The target is a response regulator transcription factor from the Terrabacteria group, possibly a single domain of it.

Target sequence: MTVESPVVTEPHIRLLIVDDHPAVRKGLTSLLNNEPDMEVIAAVGSGEEAVAAARTTTPDVVLMDVSMPGMGGIEATRQLASAHPGLRVVMLTSFGGHKRLHTALENGAVGYLVKDATPQEILRTLRYVARF

Starting binder: MKKLTTEELVQKSKELAKEIEEANDIPGLKEEFYEMLEYAVEQGRSLVPGPIFLLPFAGKNEEALEKVDKLVEAAIASQ

Computed backbone of the complex, before any changes:
Amino acid sequence: MTVESPVVTEPHIRLLIVDDHPAVRKGLTSLLNNEPDMEVIAAVGSGEEAVAAARTTTPDVVLMDVSMPGMGGIEATRQLASAHPGLRVVMLTSFGGHKRLHTALENGAVGYLVKDATPQEILRTLRYVARF
Amino acid sequence: MKKLTTEELVQKSKELAKEIEEANDIPGLKEEFYEMLEYAVEQGRSLVPGPIFLLPFAGKNEEALEKVDKLVEAAIASQ
């Protein structure tokens, strides 16, 4: 009798969430931690905290809010991409703002999402970004 | 294995961005996307992010989304 292998699990994606709104961090953490192939290893509220967290953790993917006080998401992305060449940063914006695409890539982002994206859109982008 | 050349991936990504702009009425999308992609080529950056960046603009247009998904898969397979 042949038993089919029930599961081939995808690699475990270690995520850093960066957003200055606590409700957004909580919602994303719940969504992403519910997935068998994902783990939110930290959720922080600023670009400065993101840079610090990346030094002490080993995230695979960062979900980076663009619009934050202080350093902001764009500069934080630039610093993270420079300091951690294998780290993938997905920028998250409040608008479907295609006017930021060149700036995002120039500063090291490899993915782009809007905050009103469906859960399925978010998961799809993160899984693609983690594979390249 | 089927692999896309750099030129093929660039051309397919540009065509898809134009299609999405027209289908979903997102003025300015293709121009910004072209500039981003040309920058990536000039800098020798991976072009896999090209079609990945189109995902949020495909939105709920299932035909566009399927095309983006296929191009992302081809881009990953080609790196």

Every structure and outcome here is a computed prediction, and none comes from measurement.

## Trial 1: D69L and Q79S

For D69L with Q79S, the predicted change in binding is a decrease. In the binder's helix 4, D69 forms a salt bridge with target R124 and a hydrogen bond to target Y128. Leucine touches both but can make neither bond, a likely cost. Binder I52 and L55 also lose packing in this area. Position 79, at the binder's tail, has no steady contact in either form. The starting design remains the running best.

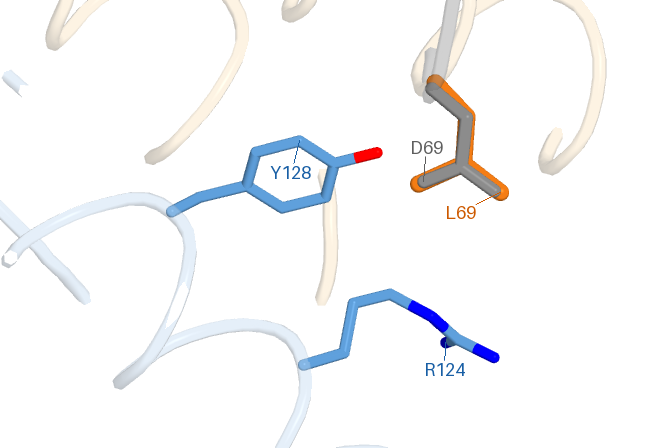
D69L beside target R124 and Y128, with the old side chain gray, the new one orange and target residues blue. Dashes in these pictures mark polar contacts in a single prediction; the discussion ignores those that don't recur across predictions.

## Trial 2: M36V and V72I

Following M36V and V72I, the modelled complex is less stable. M36, in binder helix 2, lies against target L101, H102 and L105. Valine reaches the same residues, but binder F33 loses target L101. In helix 4, isoleucine keeps the contact of V72 with target Y128. Short, branched valine may fill the space less well than methionine, though the contacts do not settle which change is responsible. Neither is kept.

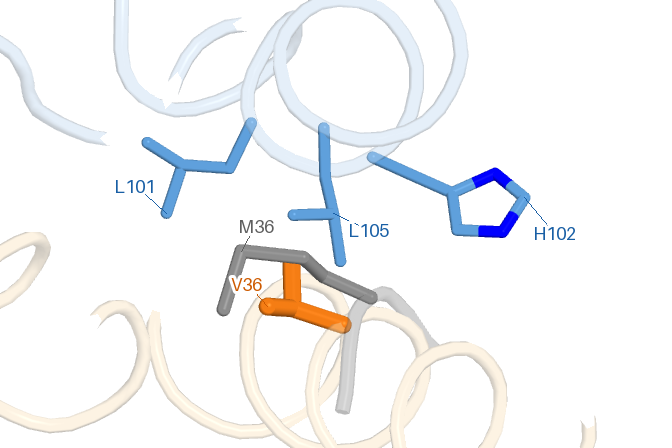
M36V with target L101, H102 and L105.

## Trial 3: Y39F and I76F

The variant with Y39F and I76F, modelled with the target, appears to be a stronger binder. Position 39 in helix 2 loses its hydroxyl and still rests on target H102 and E106. In helix 4, I76 touches only target R131, whereas F76 also reaches Y128, although binder D69 and E73 stop packing against that ring. A broad aromatic face plausibly suits tyrosine and the flat end of arginine. The credit cannot be divided, and both changes enter the running best.

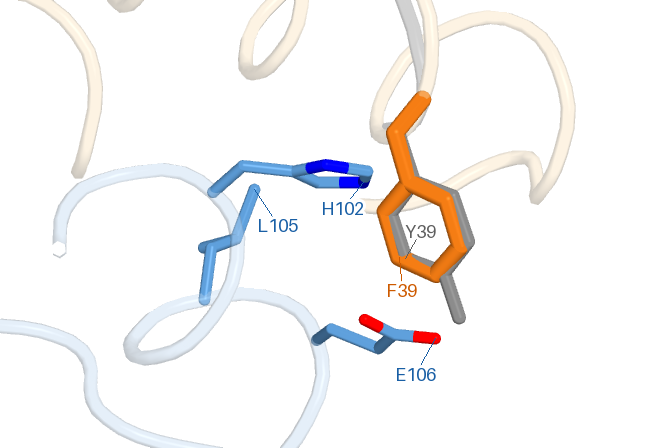
Y39F with target H102, L105 and E106.

## Trial 4: M36L and F53L

The predicted effect of M36L with F53L is a large drop in binding. F53, in binder helix 3, occupies a mostly nonpolar pocket formed by target L101, A104, L105 and A109 through Y112. Leucine retains only L101, G111 and Y112, which suggests that it underfills the pocket. L36 meanwhile loses target H102. Both changes are discarded.

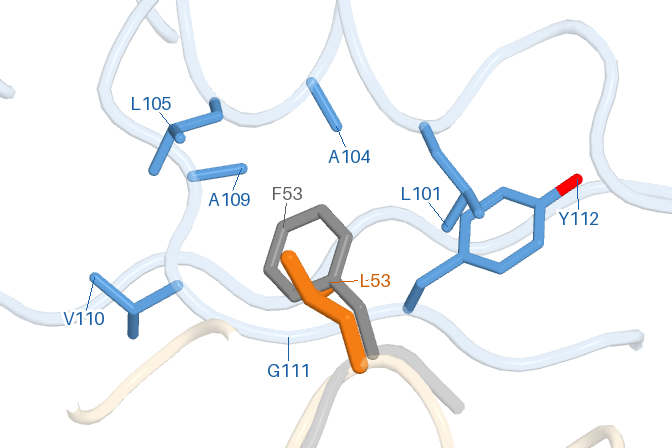
F53L among target L101, A104, L105 and A109 through Y112.

## Trial 5: M36S and V72I

With M36S and V72I in place, the complex is predicted to be much less stable. Serine keeps target L105 but loses L101 and H102, while I72 still meets target Y128. A small polar side chain probably leaves uncovered the nonpolar surface that methionine buries. The running best is unchanged.

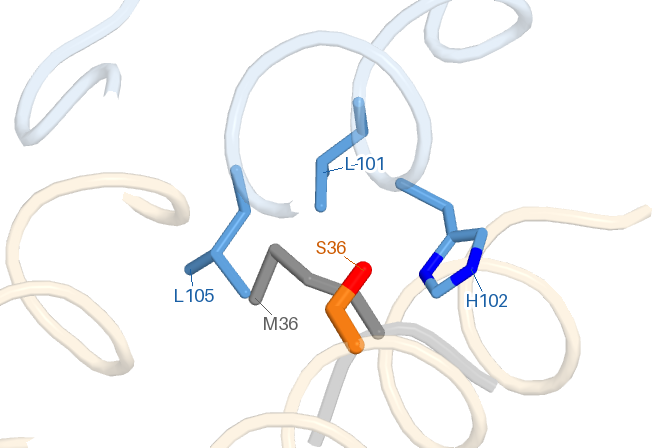
M36S with target L101, H102 and L105.

## Trial 6: I26V and E73Y

Modelling makes the variant with I26V and E73Y a much weaker binder. In a binder loop, valine preserves the contact of I26 with target H98. In helix 4, tyrosine trades the salt bridge between E73 and target R131 for packing against Y128 and R131. The lost charge pair is the likelier cause, though I26V may contribute. Neither change is adopted.

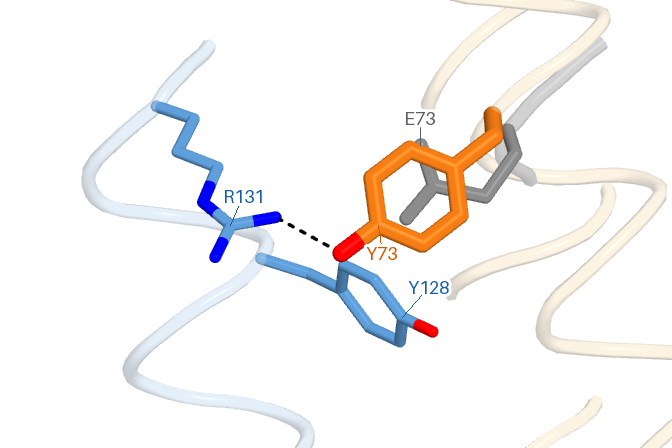
E73Y beside target Y128 and R131.

## Trial 7: G28I and R45K

For G28I with R45K, predicted binding falls sharply. The variant has no reliable placement on the target, so its contacts are unknown. In the running best, loop residue G28 grazes target H98, and R45, in another loop, donates a hydrogen bond to the backbone of target L105. Isoleucine may restrict a turn that glycine allows, and lysine may not reproduce arginine's bond. Both are dropped.

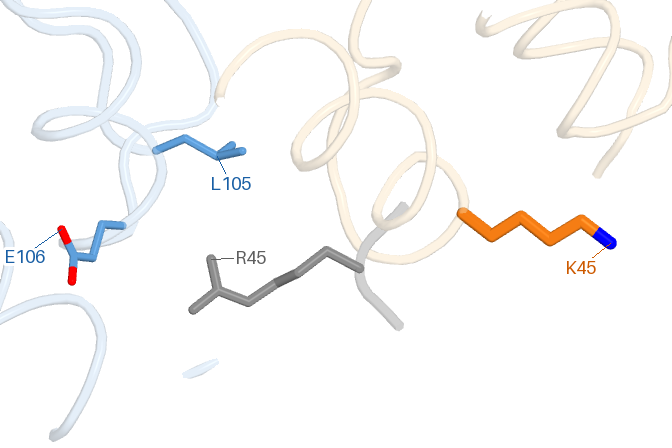
R45K near target L105 and E106, with the variant laid onto the earlier design's pose.

## Trial 8: L29K and A40K

After L29K and A40K, the computed complex is far less stable, and its arrangement is uncertain. Both positions are in helix 2, where L29 leans on target H98 and A40 just brushes target L105. Lysine at these nonpolar contacts could bury a charge without a partner, and K29 might also be repelled by target K99. The running best stays as it is.

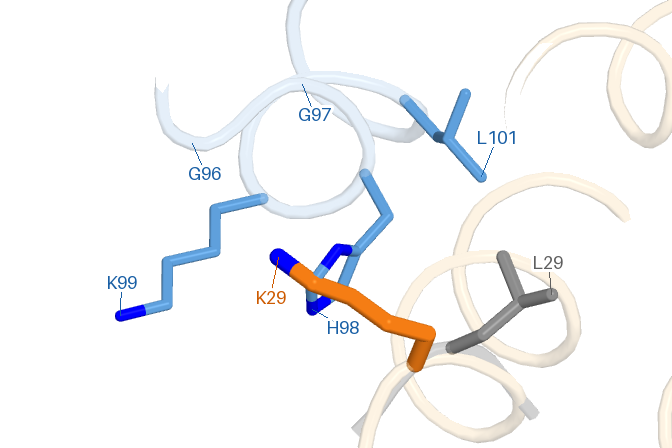
L29K near target G96, G97, H98, K99 and L101, with the variant overlaid on the earlier design's pose.

## Trial 9: F33W and P56I

The variant carrying F33W and P56I is predicted to bind much more weakly, and no dependable binding position emerges. Beforehand, F33 in helix 2 touches target L101, and P56 in helix 3 sits on the target strand at Y112 and L113. Both replacements add bulk that may not fit, and removing proline could reshape helix 3. Neither carries forward.

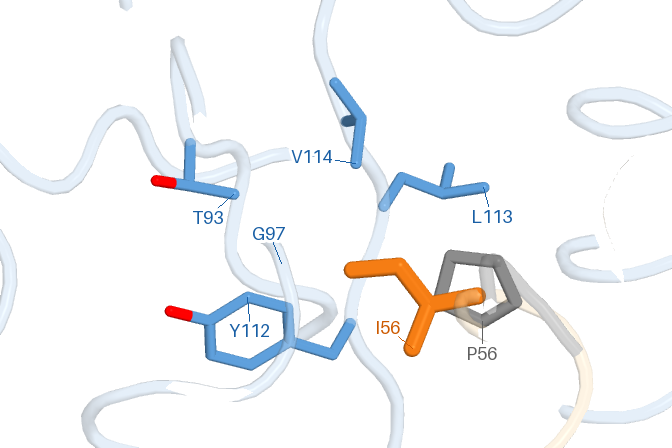
P56I with target T93, G97, Y112, L113 and V114.

## Trial 10: M36I and F76V

M36I with F76V brings a large predicted decrease in binding, with no trustworthy model of the complex. Branched isoleucine may follow the surface of target L101, H102 and L105 less readily than M36 does. Valine removes the ring that F76 lays on target Y128 and R131. Separate parts of the interface change at once, so the blame cannot be assigned. Both changes are set aside.

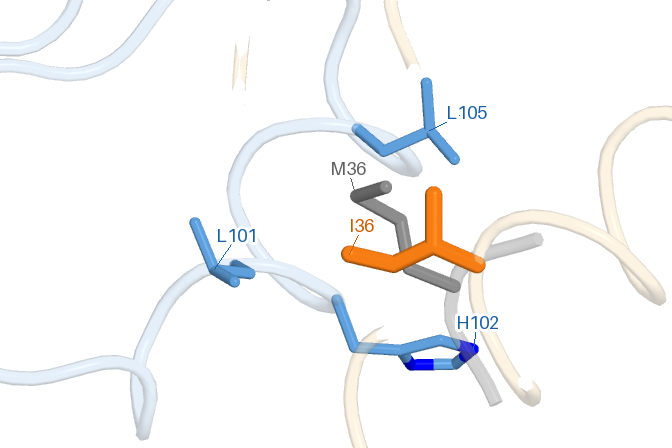
M36I with target L101, H102 and L105.

## Trial 11: F33L and M36F

Following F33L and M36F, the modelled complex loses stability. L33 has no steady hold on the target, where F33 touches L101. F36 keeps target L105 but gives up L101 and H102. Moving the ring one turn along helix 2 thus leaves L101 less covered, and new contacts from binder E32 and E35 to target H102 apparently fail to compensate. The pair is not kept.

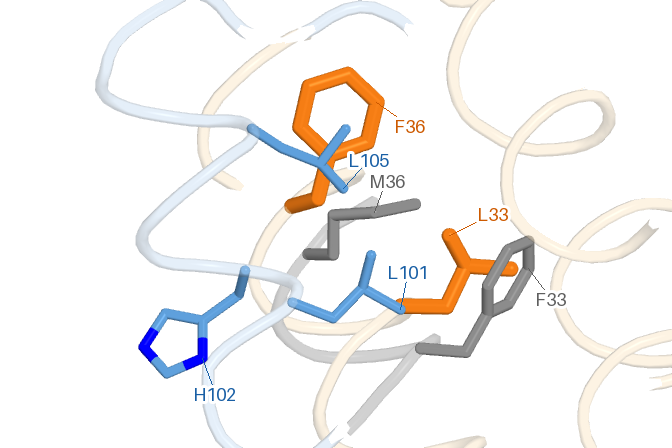
M36F and F33L with target L101, H102 and L105.

## Trial 12: P49M and F53W

In the model, the variant with P49M and F53W appears to be a far weaker binder. The contacts do not readily explain this. M49, in helix 3, keeps proline's partners, target L105, V110 and F132. W53 keeps all of phenylalanine's and adds a hydrogen bond to the backbone of target V110. Binder F33, S46 and F57 do lose contacts, so the extra bulk may displace the binder. Neither change is retained.

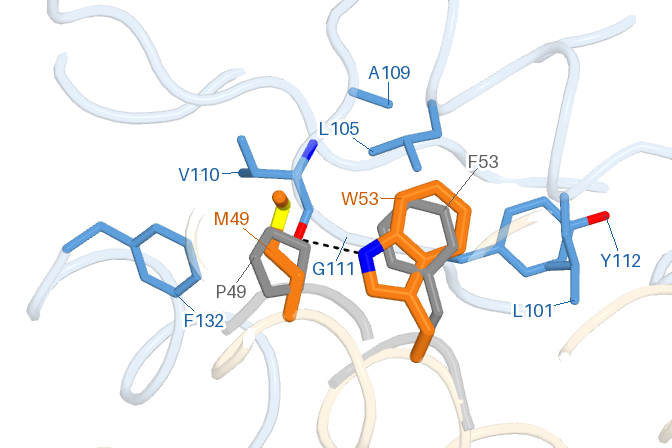
F53W and P49M with target L101, L105, A109 through Y112, and F132.

## Trial 13: F39Q and F53L

For F39Q with F53L, the predicted change is a steep decline in binding. Glutamine holds target E106 but loses H102, and L53 reaches only target G111 and Y112. Binder F33 and M36 also lose target L101. As in trial 4, leucine seems to fill the pocket poorly, though it again comes with a second change. The running best stands.

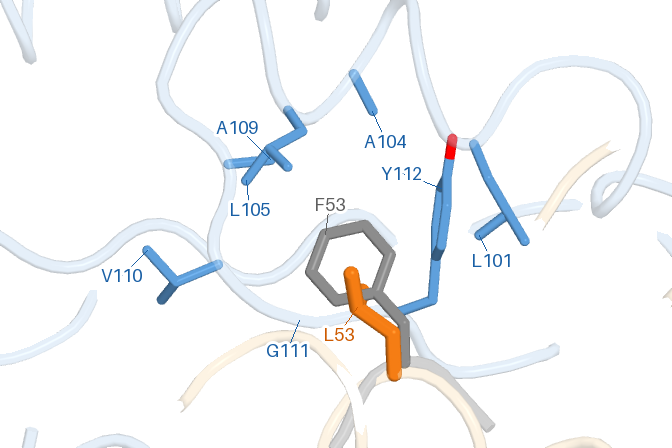
F53L among target L101, A104, L105 and A109 through Y112.

## Trial 14: E35K and F53M

Once E35K and F53M are made, the predicted complex is more stable. Position 35 in helix 2 only skims target H102, before and after. M53 keeps all of phenylalanine's partners except target A104. Unbranched, flexible methionine may reach along the pocket where leucine cannot, and lysine could suit the charge of nearby target E106, although no salt bridge appears. With no contact gained, the cause remains open. Both changes join the running best.

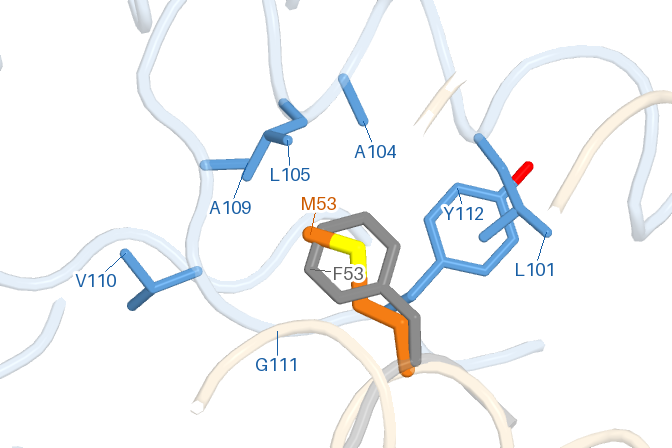
F53M among target L101, A104, L105 and A109 through Y112.

## Trial 15: M53E and V72L

The variant with M53E and V72L is modelled as a much weaker binder, without a well-defined place on the target. Glutamate would bring a charge into the pocket where M53 meets target L101, L105 and Y112, and stripping water from a carboxylate is costly. That is the probable cause, though leucine could also disturb the fit of position 72 against target Y128. Both changes are left behind.

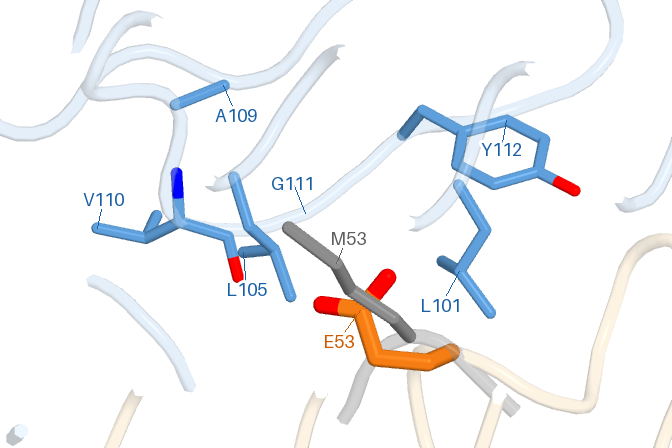
M53E among target L101, L105 and A109 through Y112.

## Trial 16: A40M and G59A

The computed effect of A40M with G59A is an increase in binding. Where A40 hardly reaches target L105, methionine packs against it, and binder F39 now does too. In helix 3, alanine turns a glancing contact with target E121 into a firm one, and it generally stabilizes a helix better than glycine. These gains seem to outweigh the loss of binder E32's hydrogen bond to the target L101 backbone and of M53's contact with target A109. The pair becomes part of the running best.

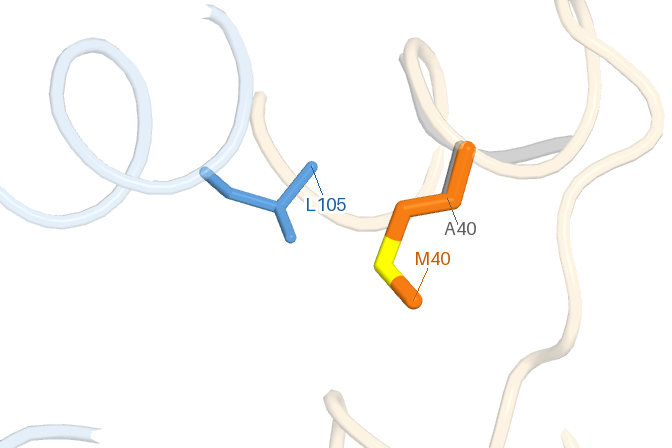
A40M beside target L105.

## Trial 17: M36V and M40Q

After M36V and M40Q, the complex is expected to be less stable. V36 still touches target L101, H102 and L105, and Q40 still touches L105. However, binder F39 loses target H102, and binder R45 loses its hydrogen bond to the L105 backbone. A shorter side chain at 36 and a polar one at 40 probably cover this nonpolar patch less well. Neither is kept.

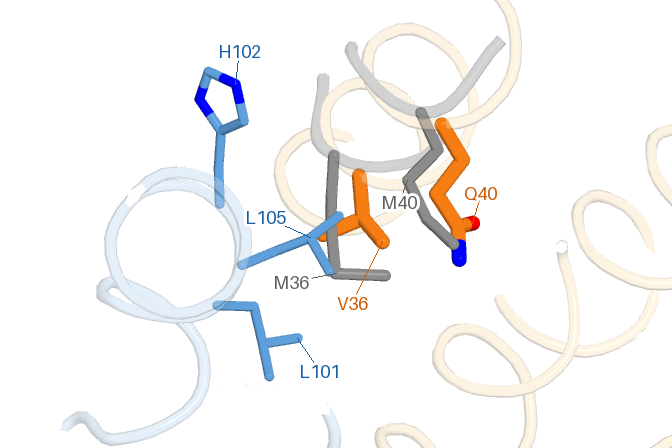
M36V and M40Q with target L101, H102 and L105.

## Trial 18: M40Q and V72I

Modelled with the target, the variant with M40Q and V72I seems a far weaker binder, and its position is unresolved. Glutamine replaces the nonpolar contact of M40 with target L105, while isoleucine adds bulk where V72 meets target Y128. Each change also features in an earlier unfavorable pair, so either could be responsible. The running best does not change.

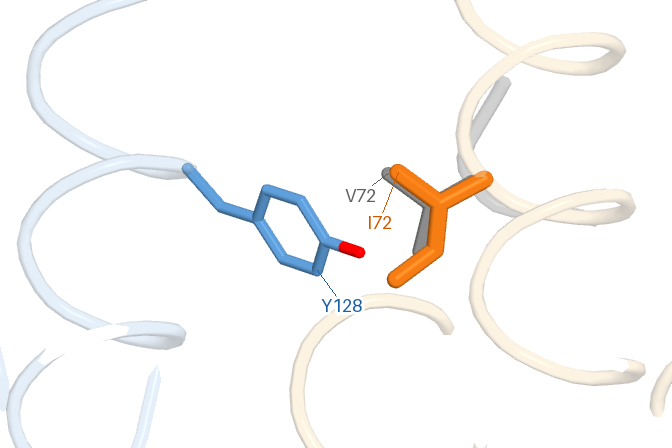
V72I beside target Y128.

## Trial 19: M40Q and E66A

For M40Q with E66A, the prediction is a large loss of binding, again with no reliable placement. E66, in helix 4, has no steady target contact, so suspicion falls on the polar amide beside target L105. Every variant containing M40Q fares worse than the running best, though E66A could also affect the binder's own fold. Both changes are discarded.

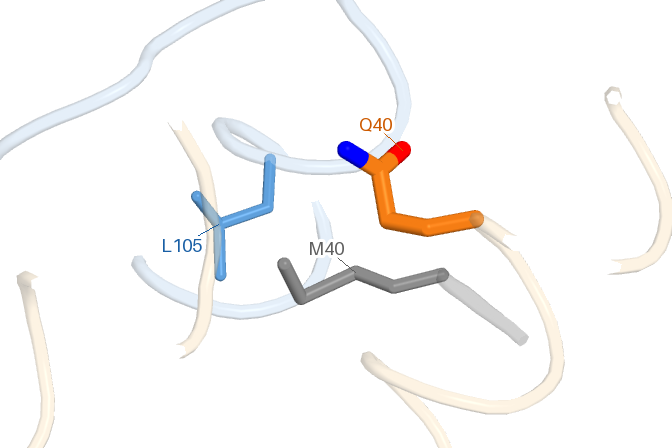
M40Q beside target L105.

## The final design

The best design overall comes from trial 16 and carries E35K, Y39F, A40M, F53M, G59A and I76F. It is predicted to bind far better than the start, with a confidently modelled interface.

Final binder: MKKLTTEELVQKSKELAKEIEEANDIPGLKEEFYKMLEFMVEQGRSLVPGPIMLLPFAAKNEEALEKVDKLVEAAFASQ

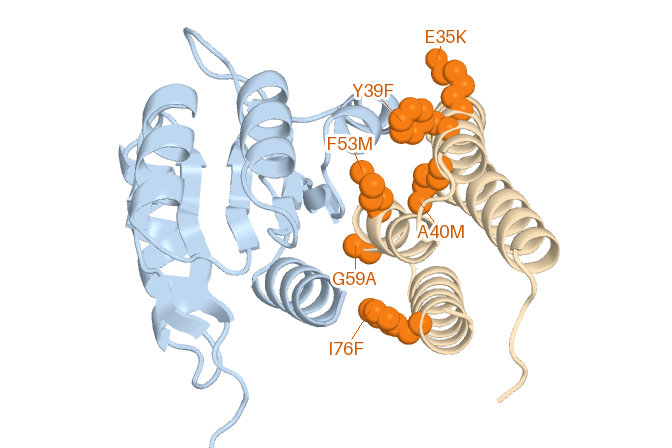
The whole final complex, with the target pale blue, the binder pale orange and side chains that differ from the start as orange spheres.

## What the predictions favor

The predictions favor close nonpolar packing around target L101, H102 and L105 and the strand at G111 and Y112. Binder position 53 fills the pocket there, best as methionine, with phenylalanine also workable. Variants with leucine, tryptophan or glutamate there all do much worse. Beside it, the favored residues are methionine at 36 and 40 and phenylalanine at 39. No variant that replaces M36 improves the prediction, and polar or charged residues at 40 appear only in losing variants.

Around target R124, Y128 and R131, the models prefer acidic residues at binder 69 and 73 for the salt bridges, compact valine at 72 and an aromatic ring at 76. At the margins, the best design has L29 against target H98, R45 bonded to the target L105 backbone, and A59 and K60 against target E121, with the lysine forming a salt bridge.

Because every change is tested in a pair, these preferences are inferences. They argue against burying charge in the nonpolar patch, trading salt bridges for packing, and adding bulk at snug positions such as binder P49, P56 and V72.